The target was the bacterial ribosomal silencing factor RsfS.

Target sequence: MKDPLLVCESALEDMKAQDVKVISLKDRGTYTDNLIVATGTSSTHVQSIADRIVEYLTKSGHIVDSIEGTPNNQWVIVDAGDVVVHVFQEEQRKLYNIEKLYVHDFDFDDDEKDAQGNLNAS

Starting minibinder sequence: SLPAMLAFILRLGKLFIKQPELAEKMLDAFRPSREQFEEFVRRFRERYPGPEGEEFLRRLRERWRANQ

Here is the predicted structure of the unmutated complex.
């Protein structure tokens, strides 16, 4: 029905998640089409973001396969199959740097950003 | 049935094989059970056969056991 990427982005915006980045995995031969990485400002904020994502996905008829990382909330993963959302506290986001896994190389210039870095343009 | 962290490593296994330290840090953060870890090993071996995959799995098993 609704695109699960748009559903997750709506929840992230409503909860004021920070530094939201959407990474397309469509051409990587995976079962997940999109990866989303976002930051919450506290353990409570991370939990609230994750709860809202699950709520919006469920209301839209999407199945959440699993959630992991609660109640510690340093790094929470919401796996909804076609979309997977990682919500970090800032320190853990910097520490784990999972975004590094899918940067093609160090050529991350302006010509190639419009497909990856423009999440907030919605 | 895999927890989200192990499913993530499995989906991106070719990338994680090149950066096993990151997968080790994820094991520290999420601490899967023996049953979860062994199912992951089975699926990973099936999806990424060969010596590089086996080296990666050996390394992750050592880290997982160290966290017990």
């Amino acid at each position: 029905m609704k695109d699960p990427l748009l559903v997750c982005e709506s929840a992230l915006e409503d909860m004021k998640a920070q530094d939201v980045k959407v990474i397309s995995l469509k051409d990587r031969g995976t079962y997940t089409d999109n990866l989303i990485v976002a930051t919450g400002t506290s353990s409570t904020h991370v939990q609230s973001i994750a709860d809202r994502i699950v709520e919006y996905l469920t209301k839209s008829g999407h199945i959440v396969d699993s959630i992991e990382g609660t109640p510690n909330n340093q790094w929470v993963i919401v796996d909804a199959g076609d979309v997977v959302v990682h919500v970090f506290q800032e320190e853990q986001r910097k520490l784990y740097n999972i975004e590094k896994l899918y940067v093609h190389d160090f050529d991350f210039d302006d010509d190639e950003k419009d497909a990856q870095g423009n999440l907030n343009a919605s | 049935s895999l927890p989200a962290m192990l499913a993530f490593i499995l989906r991106l296994g070719k990338l994680f094989i090149k950066q096993p330290e990151l997968a080790e840090k994820m094991l520290d953060a999420f601490r899967p059970s023996r049953e979860q870890f062994e199912e992951f090993v089975r699926r990973f071996r099936e999806r990424y056969p060969g010596p590089e995959g086996e080296e990666f799995l050996r390394r992750l098993r050592e880290r997982w056991r160290a966290n017990q």

All structures and binding effects described here came from prediction, and none was measured.

## Trial 1: position 36

Against the target, the variant with Q to A at position 36 was predicted to perform far better than the starting design. This position, in the binder's third helix, made no steady target contact as either residue. Elsewhere, binder R11 gained a backbone hydrogen bond with target Y31 and a salt bridge with D65, and binder L12 settled against target T30, while binder F30 left target G69. The effect was presumably indirect, perhaps because alanine favors helices and helped to seat the fold. This variant became the running best.

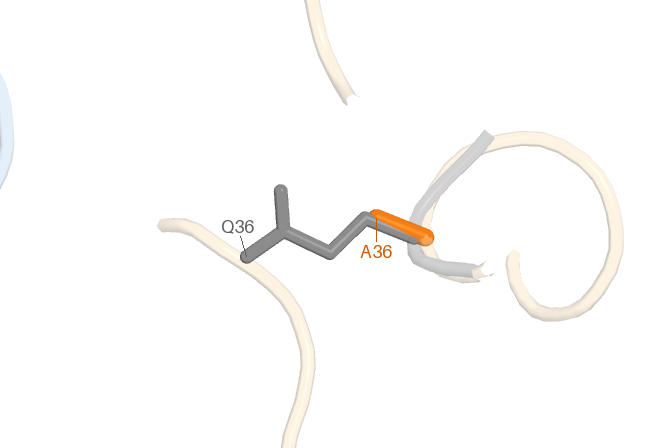
Q to A at position 36, with no target residue near enough to draw; close-ups show old side chains in gray, new ones in orange and target residues in blue. These views use one predicted model apiece and draw its polar contacts as dashes; the description keeps to bonds found in a majority of the models.

## Trial 2: positions 15, 19 and 25

With L to E at position 15, Q to N at position 19 and K to R at position 25, binding was predicted to weaken greatly. In the first helix, binder L15 had packed against target T30; the glutamate formed a salt bridge with target R28 but lay near the like charge of D105. Binder N19 and R25 retained contact with target L101 and Y96, respectively, while binder R11 lost its hold on target Y31. Replacing a nonpolar contact with a charge may have been costly, though no mutation was isolated.

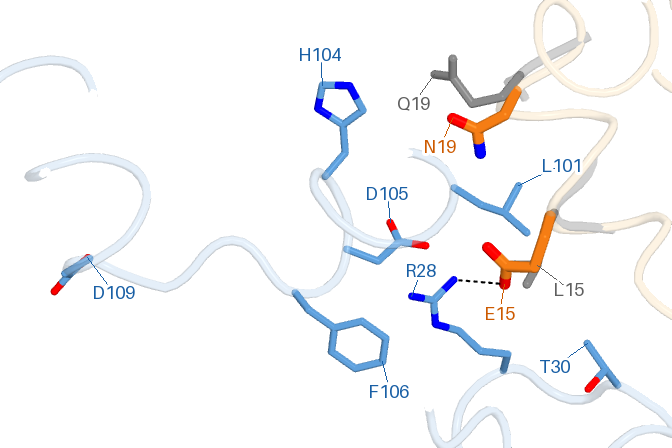
L to E at position 15 and Q to N at position 19, with target R28, T30, L101 and D105.

## Trial 3: position 12

Changing L to T at position 12 lowered predicted affinity. Binder L12, in the first helix, had rested on target L25 and T30, whereas the shorter threonine only grazed L25 and Y102. Binder F8 also lost target V84. In this setting, new contacts elsewhere, including a salt bridge between binder K18 and target D107, apparently did not offset the looser packing.

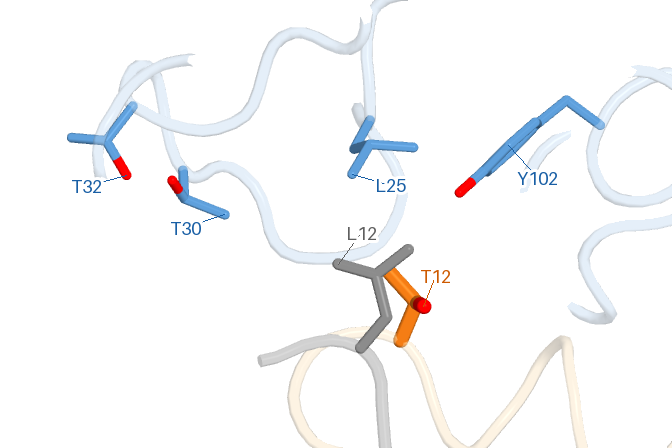
L to T at position 12, with target L25, T30, T32 and Y102.

## Trial 4: position 5

Compared with the running best, M to Q at position 5 gave weaker predicted binding. Binder M5, early in the first helix, had packed against target I77 and formed a backbone hydrogen bond to E68. The binder now adopted a different pose, with the glutamine against target W75 and hydrogen bonded to Y96. A polar amide probably suited the nonpolar I77 less well than methionine did.

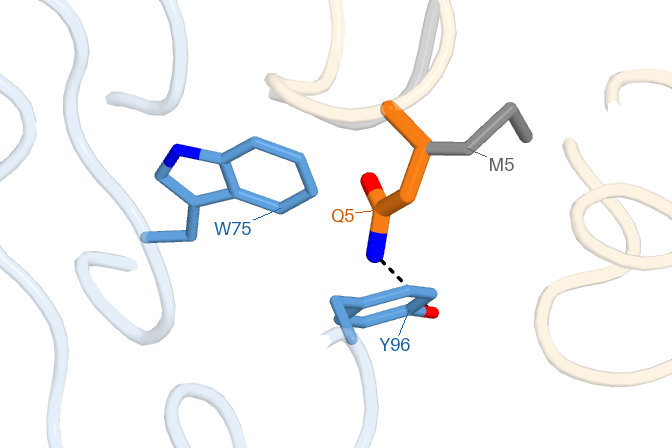
M to Q at position 5, with target W75 and Y96 and the old binder laid onto the new pose.

## Trial 5: positions 15, 47 and 48

Together, L to A at position 15, R to N at position 47 and Y to Q at position 48 seemed to diminish predicted affinity. Binder A15 touched target L101 in place of T30. Binder R47, in the third helix, had packed against target Y31, with the adjacent Y48 brushing it, and neither replacement made steady contact. Binder R11 also lost its backbone bond to Y31, so weaker support around that target loop was a plausible shared cause.

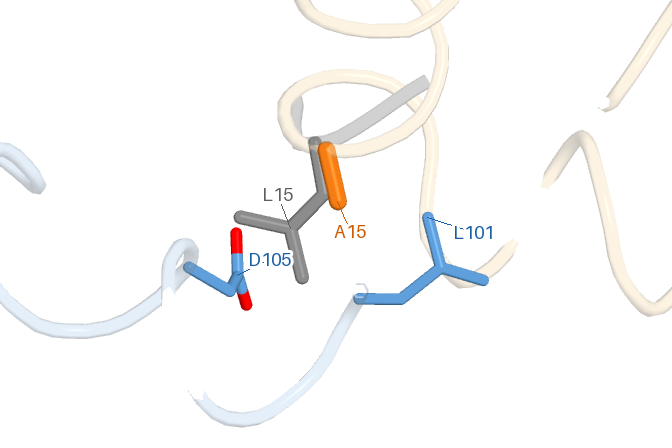
L to A at position 15, with target L101 and D105 and the old binder laid onto the new pose.

## Trial 6: position 8

The variant with F to L at position 8 was predicted to perform far worse against the target than the running best. From the first helix, binder F8 had covered the target strand residues L35, V84 and H86. Leucine only skimmed L35, H86 and Y102, and the backbone bonds from binder A4 to target S66 and from binder R11 to target Y31 disappeared. The broad aromatic ring appeared to fill this site in a way that hydrophobicity alone could not.

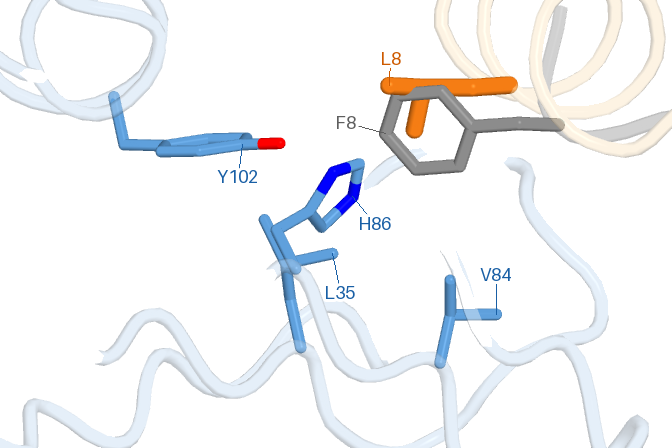
F to L at position 8, with target L35, V84, H86 and Y102.

## Trial 7: positions 11, 18 and 29

When R to I at position 11, K to Y at position 18 and A to F at position 29 were applied, binding was expected to weaken greatly. The variant could not be placed reliably, so its contacts were unknown. Binder R11 had formed salt bridges with target D65 and D79, which isoleucine could not supply, and binder A29 had sat against target W75 and Y96, where a ring might not fit. Binder K18 had lacked a steady partner.

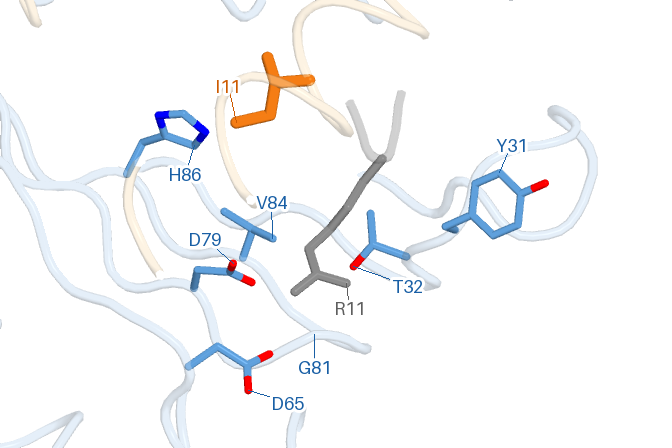
R to I at position 11, laid onto the earlier design's pose, with target Y31, D65 and D79.

## Trial 8: positions 11, 12 and 47

Combining R to Q at position 11, L to S at position 12 and R to Q at position 47 lowered predicted affinity sharply. The pose shifted, and binder Q11 lay loosely by target L25 and V84 without the former salt bridges. Binder S12 hydrogen bonded to target Y102, while binder Q47 no longer reached target Y31. The missing charge at position 11 may have contributed, although its share could not be separated.

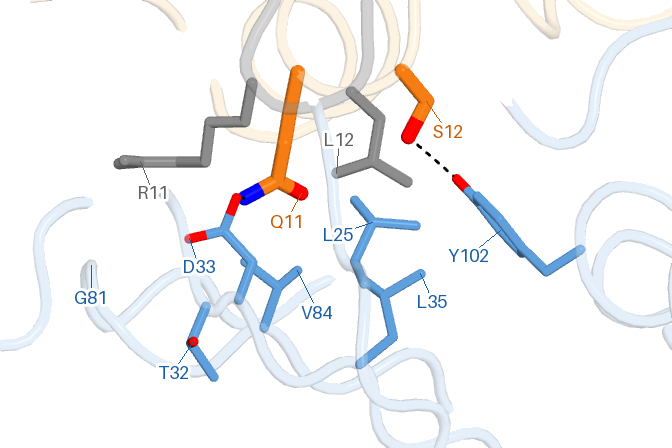
R to Q at position 11 and L to S at position 12, with target L25, V84 and Y102.

## Trial 9: positions 12, 15 and 25

Relative to the running best, L to A at position 12, L to F at position 15 and K to E at position 25 gave far weaker predicted binding. No dependable pose emerged to explain the result. The mutations had altered both binder leucines that met target T30, shrinking one and enlarging the other, and had reversed the charge beside target Y96.

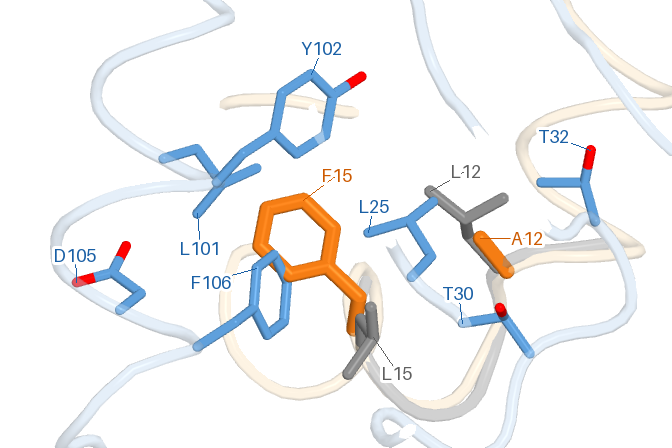
L to F at position 15 and L to A at position 12, laid onto the earlier design's pose, with target L25, T30 and L101.

## Trial 10: position 48

The mutation Y to N at position 48 seemed to leave predicted affinity about intact. Binder Y48, in a loop, had only brushed target Y31, and asparagine made no steady contact. So marginal an interaction was apparently dispensable, and the running best was retained.

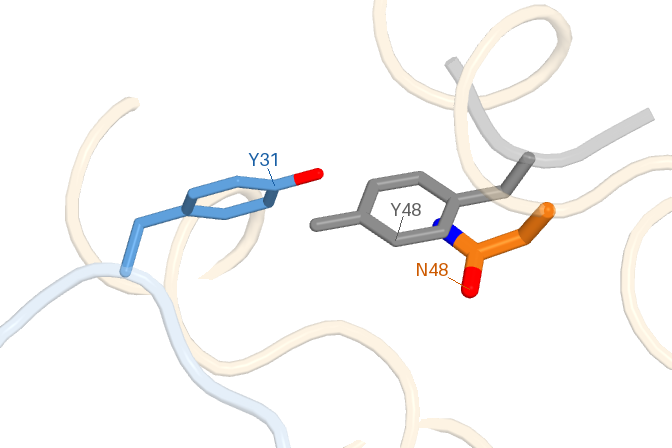
Y to N at position 48, with target Y31.

## Trial 11: position 15

Against the target, the variant with L to F at position 15 was predicted to perform far worse than the running best. The ring packed on target L101 and H104 instead of T30, and the pose shifted. Binder R11 lost its backbone bond to target Y31 and its salt bridge with D65, and binder L12 left target T30. The larger side chain seemed to draw the first helix away from that target loop.

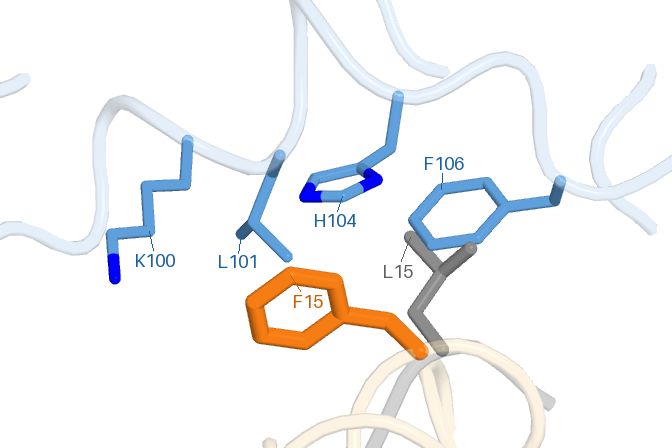
L to F at position 15, with target L101 and H104 and the old binder laid onto the new pose.

## Trial 12: position 3

With P to A at position 3, binding was expected to weaken greatly. Binder P3, just before the first helix, had made only glancing contact with target S66 and E68, and the variant yielded no reliable pose. Those contacts did not explain the loss, though the rigidity of proline may have organized the start of the helix.

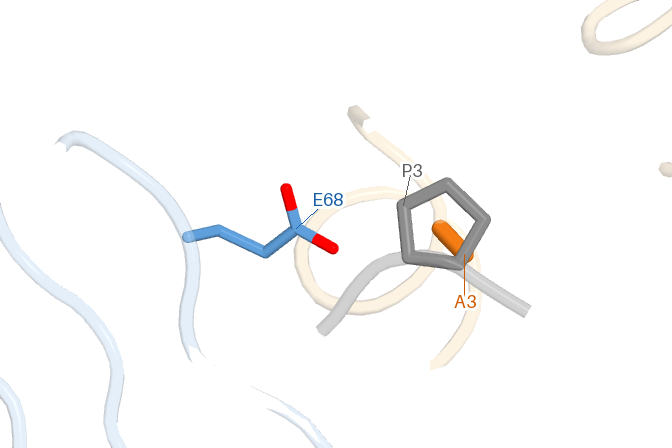
P to A at position 3, with target E68.

## Trial 13: position 11

Changing R to L at position 11 reduced predicted affinity markedly. Leucine packed against target T30, Y31 and T32, but the salt bridges with D65 and D79 and the backbone bond with Y31 were gone. In the shifted pose, binder F8 left target V84 and binder L12 left target T30. This isolated mutation suggested that nonpolar packing could not replace a positive charge beside the target's aspartates.

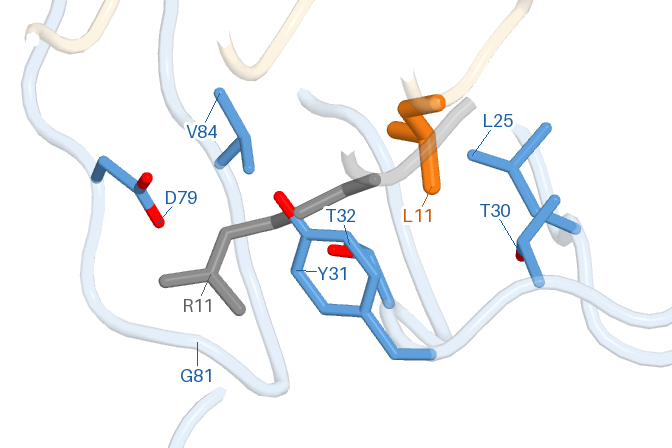
R to L at position 11, with target T30, Y31, T32 and D79.

## Trial 14: positions 2, 18 and 29

Compared with the running best, L to M at position 2, K to R at position 18 and A to M at position 29 gave weaker predicted binding. Binder M2 gained a backbone bond to target S66, and binder R18 reached target F108. In the second helix, binder M29 lay against target Q74 and W75, whereas alanine had touched W75 and Y96. Added bulk may have fitted poorly there, but the contacts offered no clear explanation.

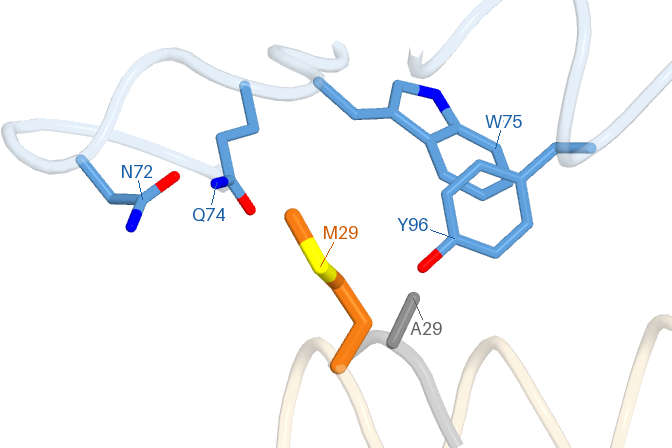
A to M at position 29, with target Q74, W75 and Y96.

## Trial 15: positions 11, 14 and 30

Together, R to T at position 11, K to H at position 14 and F to R at position 30 seemed to diminish predicted affinity greatly. In a different pose, binder T11 kept only its packing on target Y31, and binder H14 lost the slight contact that lysine had made with target G29. Binder F30 had lain across target E68, W75 and I77, whereas arginine hydrogen bonded to Q74. Removing both a charged anchor and an aromatic one probably unseated the binder.

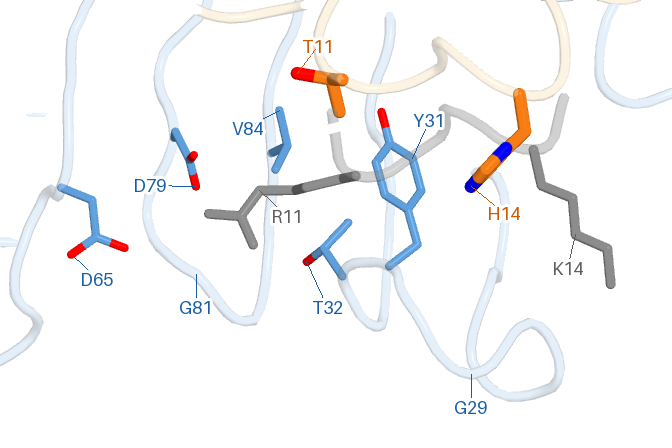
R to T at position 11 and K to H at position 14, with target G29, Y31, D65 and D79.

## Trial 16: positions 8, 14 and 25

The variant with F to M at position 8, K to R at position 14 and K to R at position 25 was predicted to perform far worse than the running best. Binder M8 kept target H86 but exchanged L35 and V84 for I98 as the pose shifted. Binder R14 grazed target D105, and binder R25 stayed on target Y96. As in trial 6, binder R11 lost its backbone bond to target Y31, which pointed to the missing ring without isolating it.

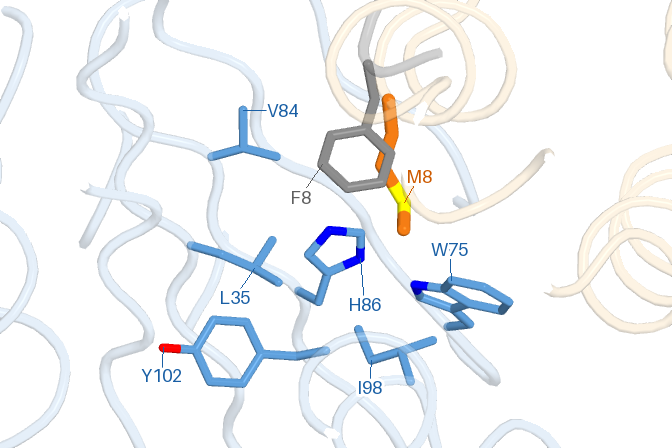
F to M at position 8, with target L35, V84, H86 and I98.

## Trial 17: position 11

When R to K at position 11 was applied, binding was expected to strengthen greatly. Lysine preserved the backbone bond with target Y31 and the salt bridge with D79. It gave up D65, but packed against T32 and hydrogen bonded to the backbone of G81. Unlike the neutral replacements, it kept the positive charge, and its compact amino group may have fitted this site better than arginine's broad guanidinium. The variant became the running best.

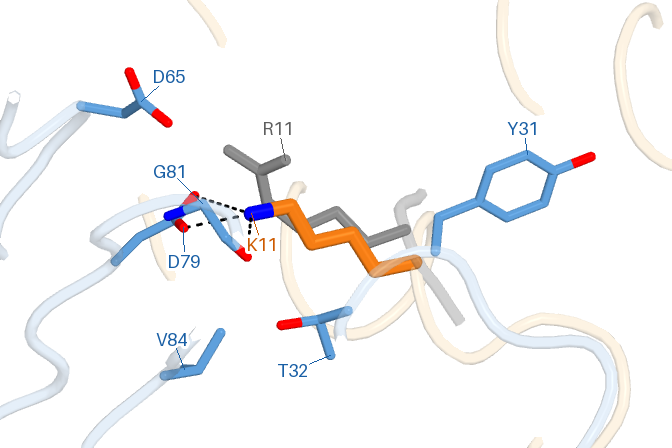
R to K at position 11, with target Y31, T32, D65, D79 and G81.

## Trial 18: positions 12, 16 and 19

Combining L to T at position 12, F to L at position 16 and Q to N at position 19 raised predicted affinity. Binder T12 packed against target T30 and Y102 and hydrogen bonded to the latter. Binder L16 and N19 both remained on target L101, although the shorter amide lost glutamine's bonds to the backbone of K100 and L101. Binder F8 and L22 also gained contact with target Y102, suggesting a closer fit around that ring. Because threonine alone had been unfavorable in trial 3, its value probably depended on its neighbors, including binder K11. All three mutations were carried forward.

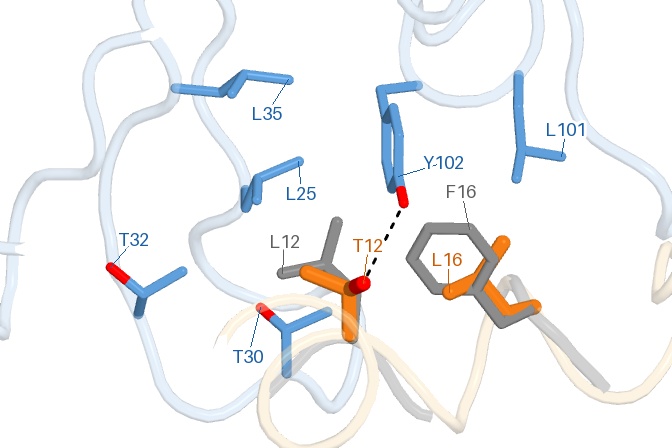
L to T at position 12 and F to L at position 16, with target T30, L101 and Y102.

## Trial 19: position 25

Relative to the running best, K to Q at position 25 gave roughly equivalent predicted binding. Both residues packed against target Y96 from the second helix, suggesting that this contact did not require a charge. Binder A4 regained a backbone bond to target S66, but the mutation was not kept.

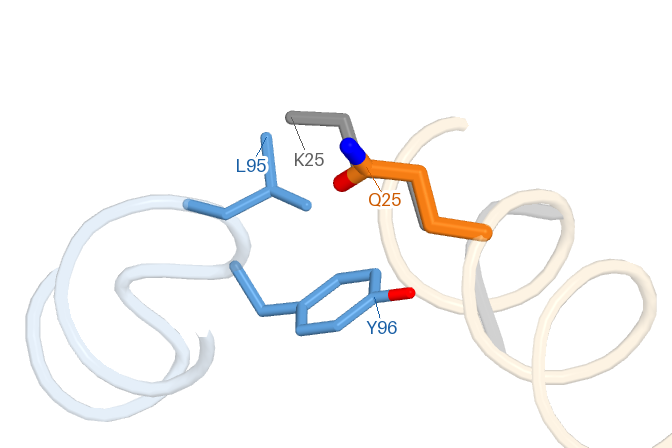
K to Q at position 25, with target L95 and Y96.

## The final design and the target's preferences

The best design overall came from trial 18 and was predicted to bind far better than the start, with a confidently modelled interface. It carried R to K at position 11, L to T at position 12, F to L at position 16, Q to N at position 19 and Q to A at position 36.

Final sequence: SLPAMLAFILKTGKLLIKNPELAEKMLDAFRPSREAFEEFVRRFRERYPGPEGEEFLRRLRERWRANQ

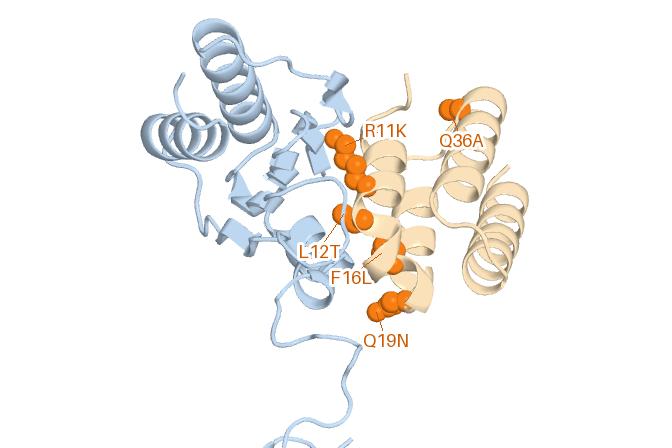
The final complex, with the target in pale blue, the binder in pale orange and side chains that differ from the start as orange spheres.

The predictions favored a first helix anchored by an aromatic ring at position 8, over target L35, V84 and H86, and a positive charge at position 11, preferably lysine, between target Y31 and D79. They also favored methionine at position 5 against target I77, leucine at position 15 against target T30, and proline at position 3 and alanine at position 36 for apparently indirect reasons. Threonine at position 12 suited target Y102 only in combination with other mutations.

In the second helix, binder L22, M26, A29 and F30 covered the target surface formed by W75, I77, Y96, I98 and L101, though none was varied alone. Positions 25 and 48 tolerated neutral amides. The predictions argued against removing the ring at position 8, neutralizing position 11, making position 5 polar or enlarging position 15, even where the substitution brought new contacts of its own.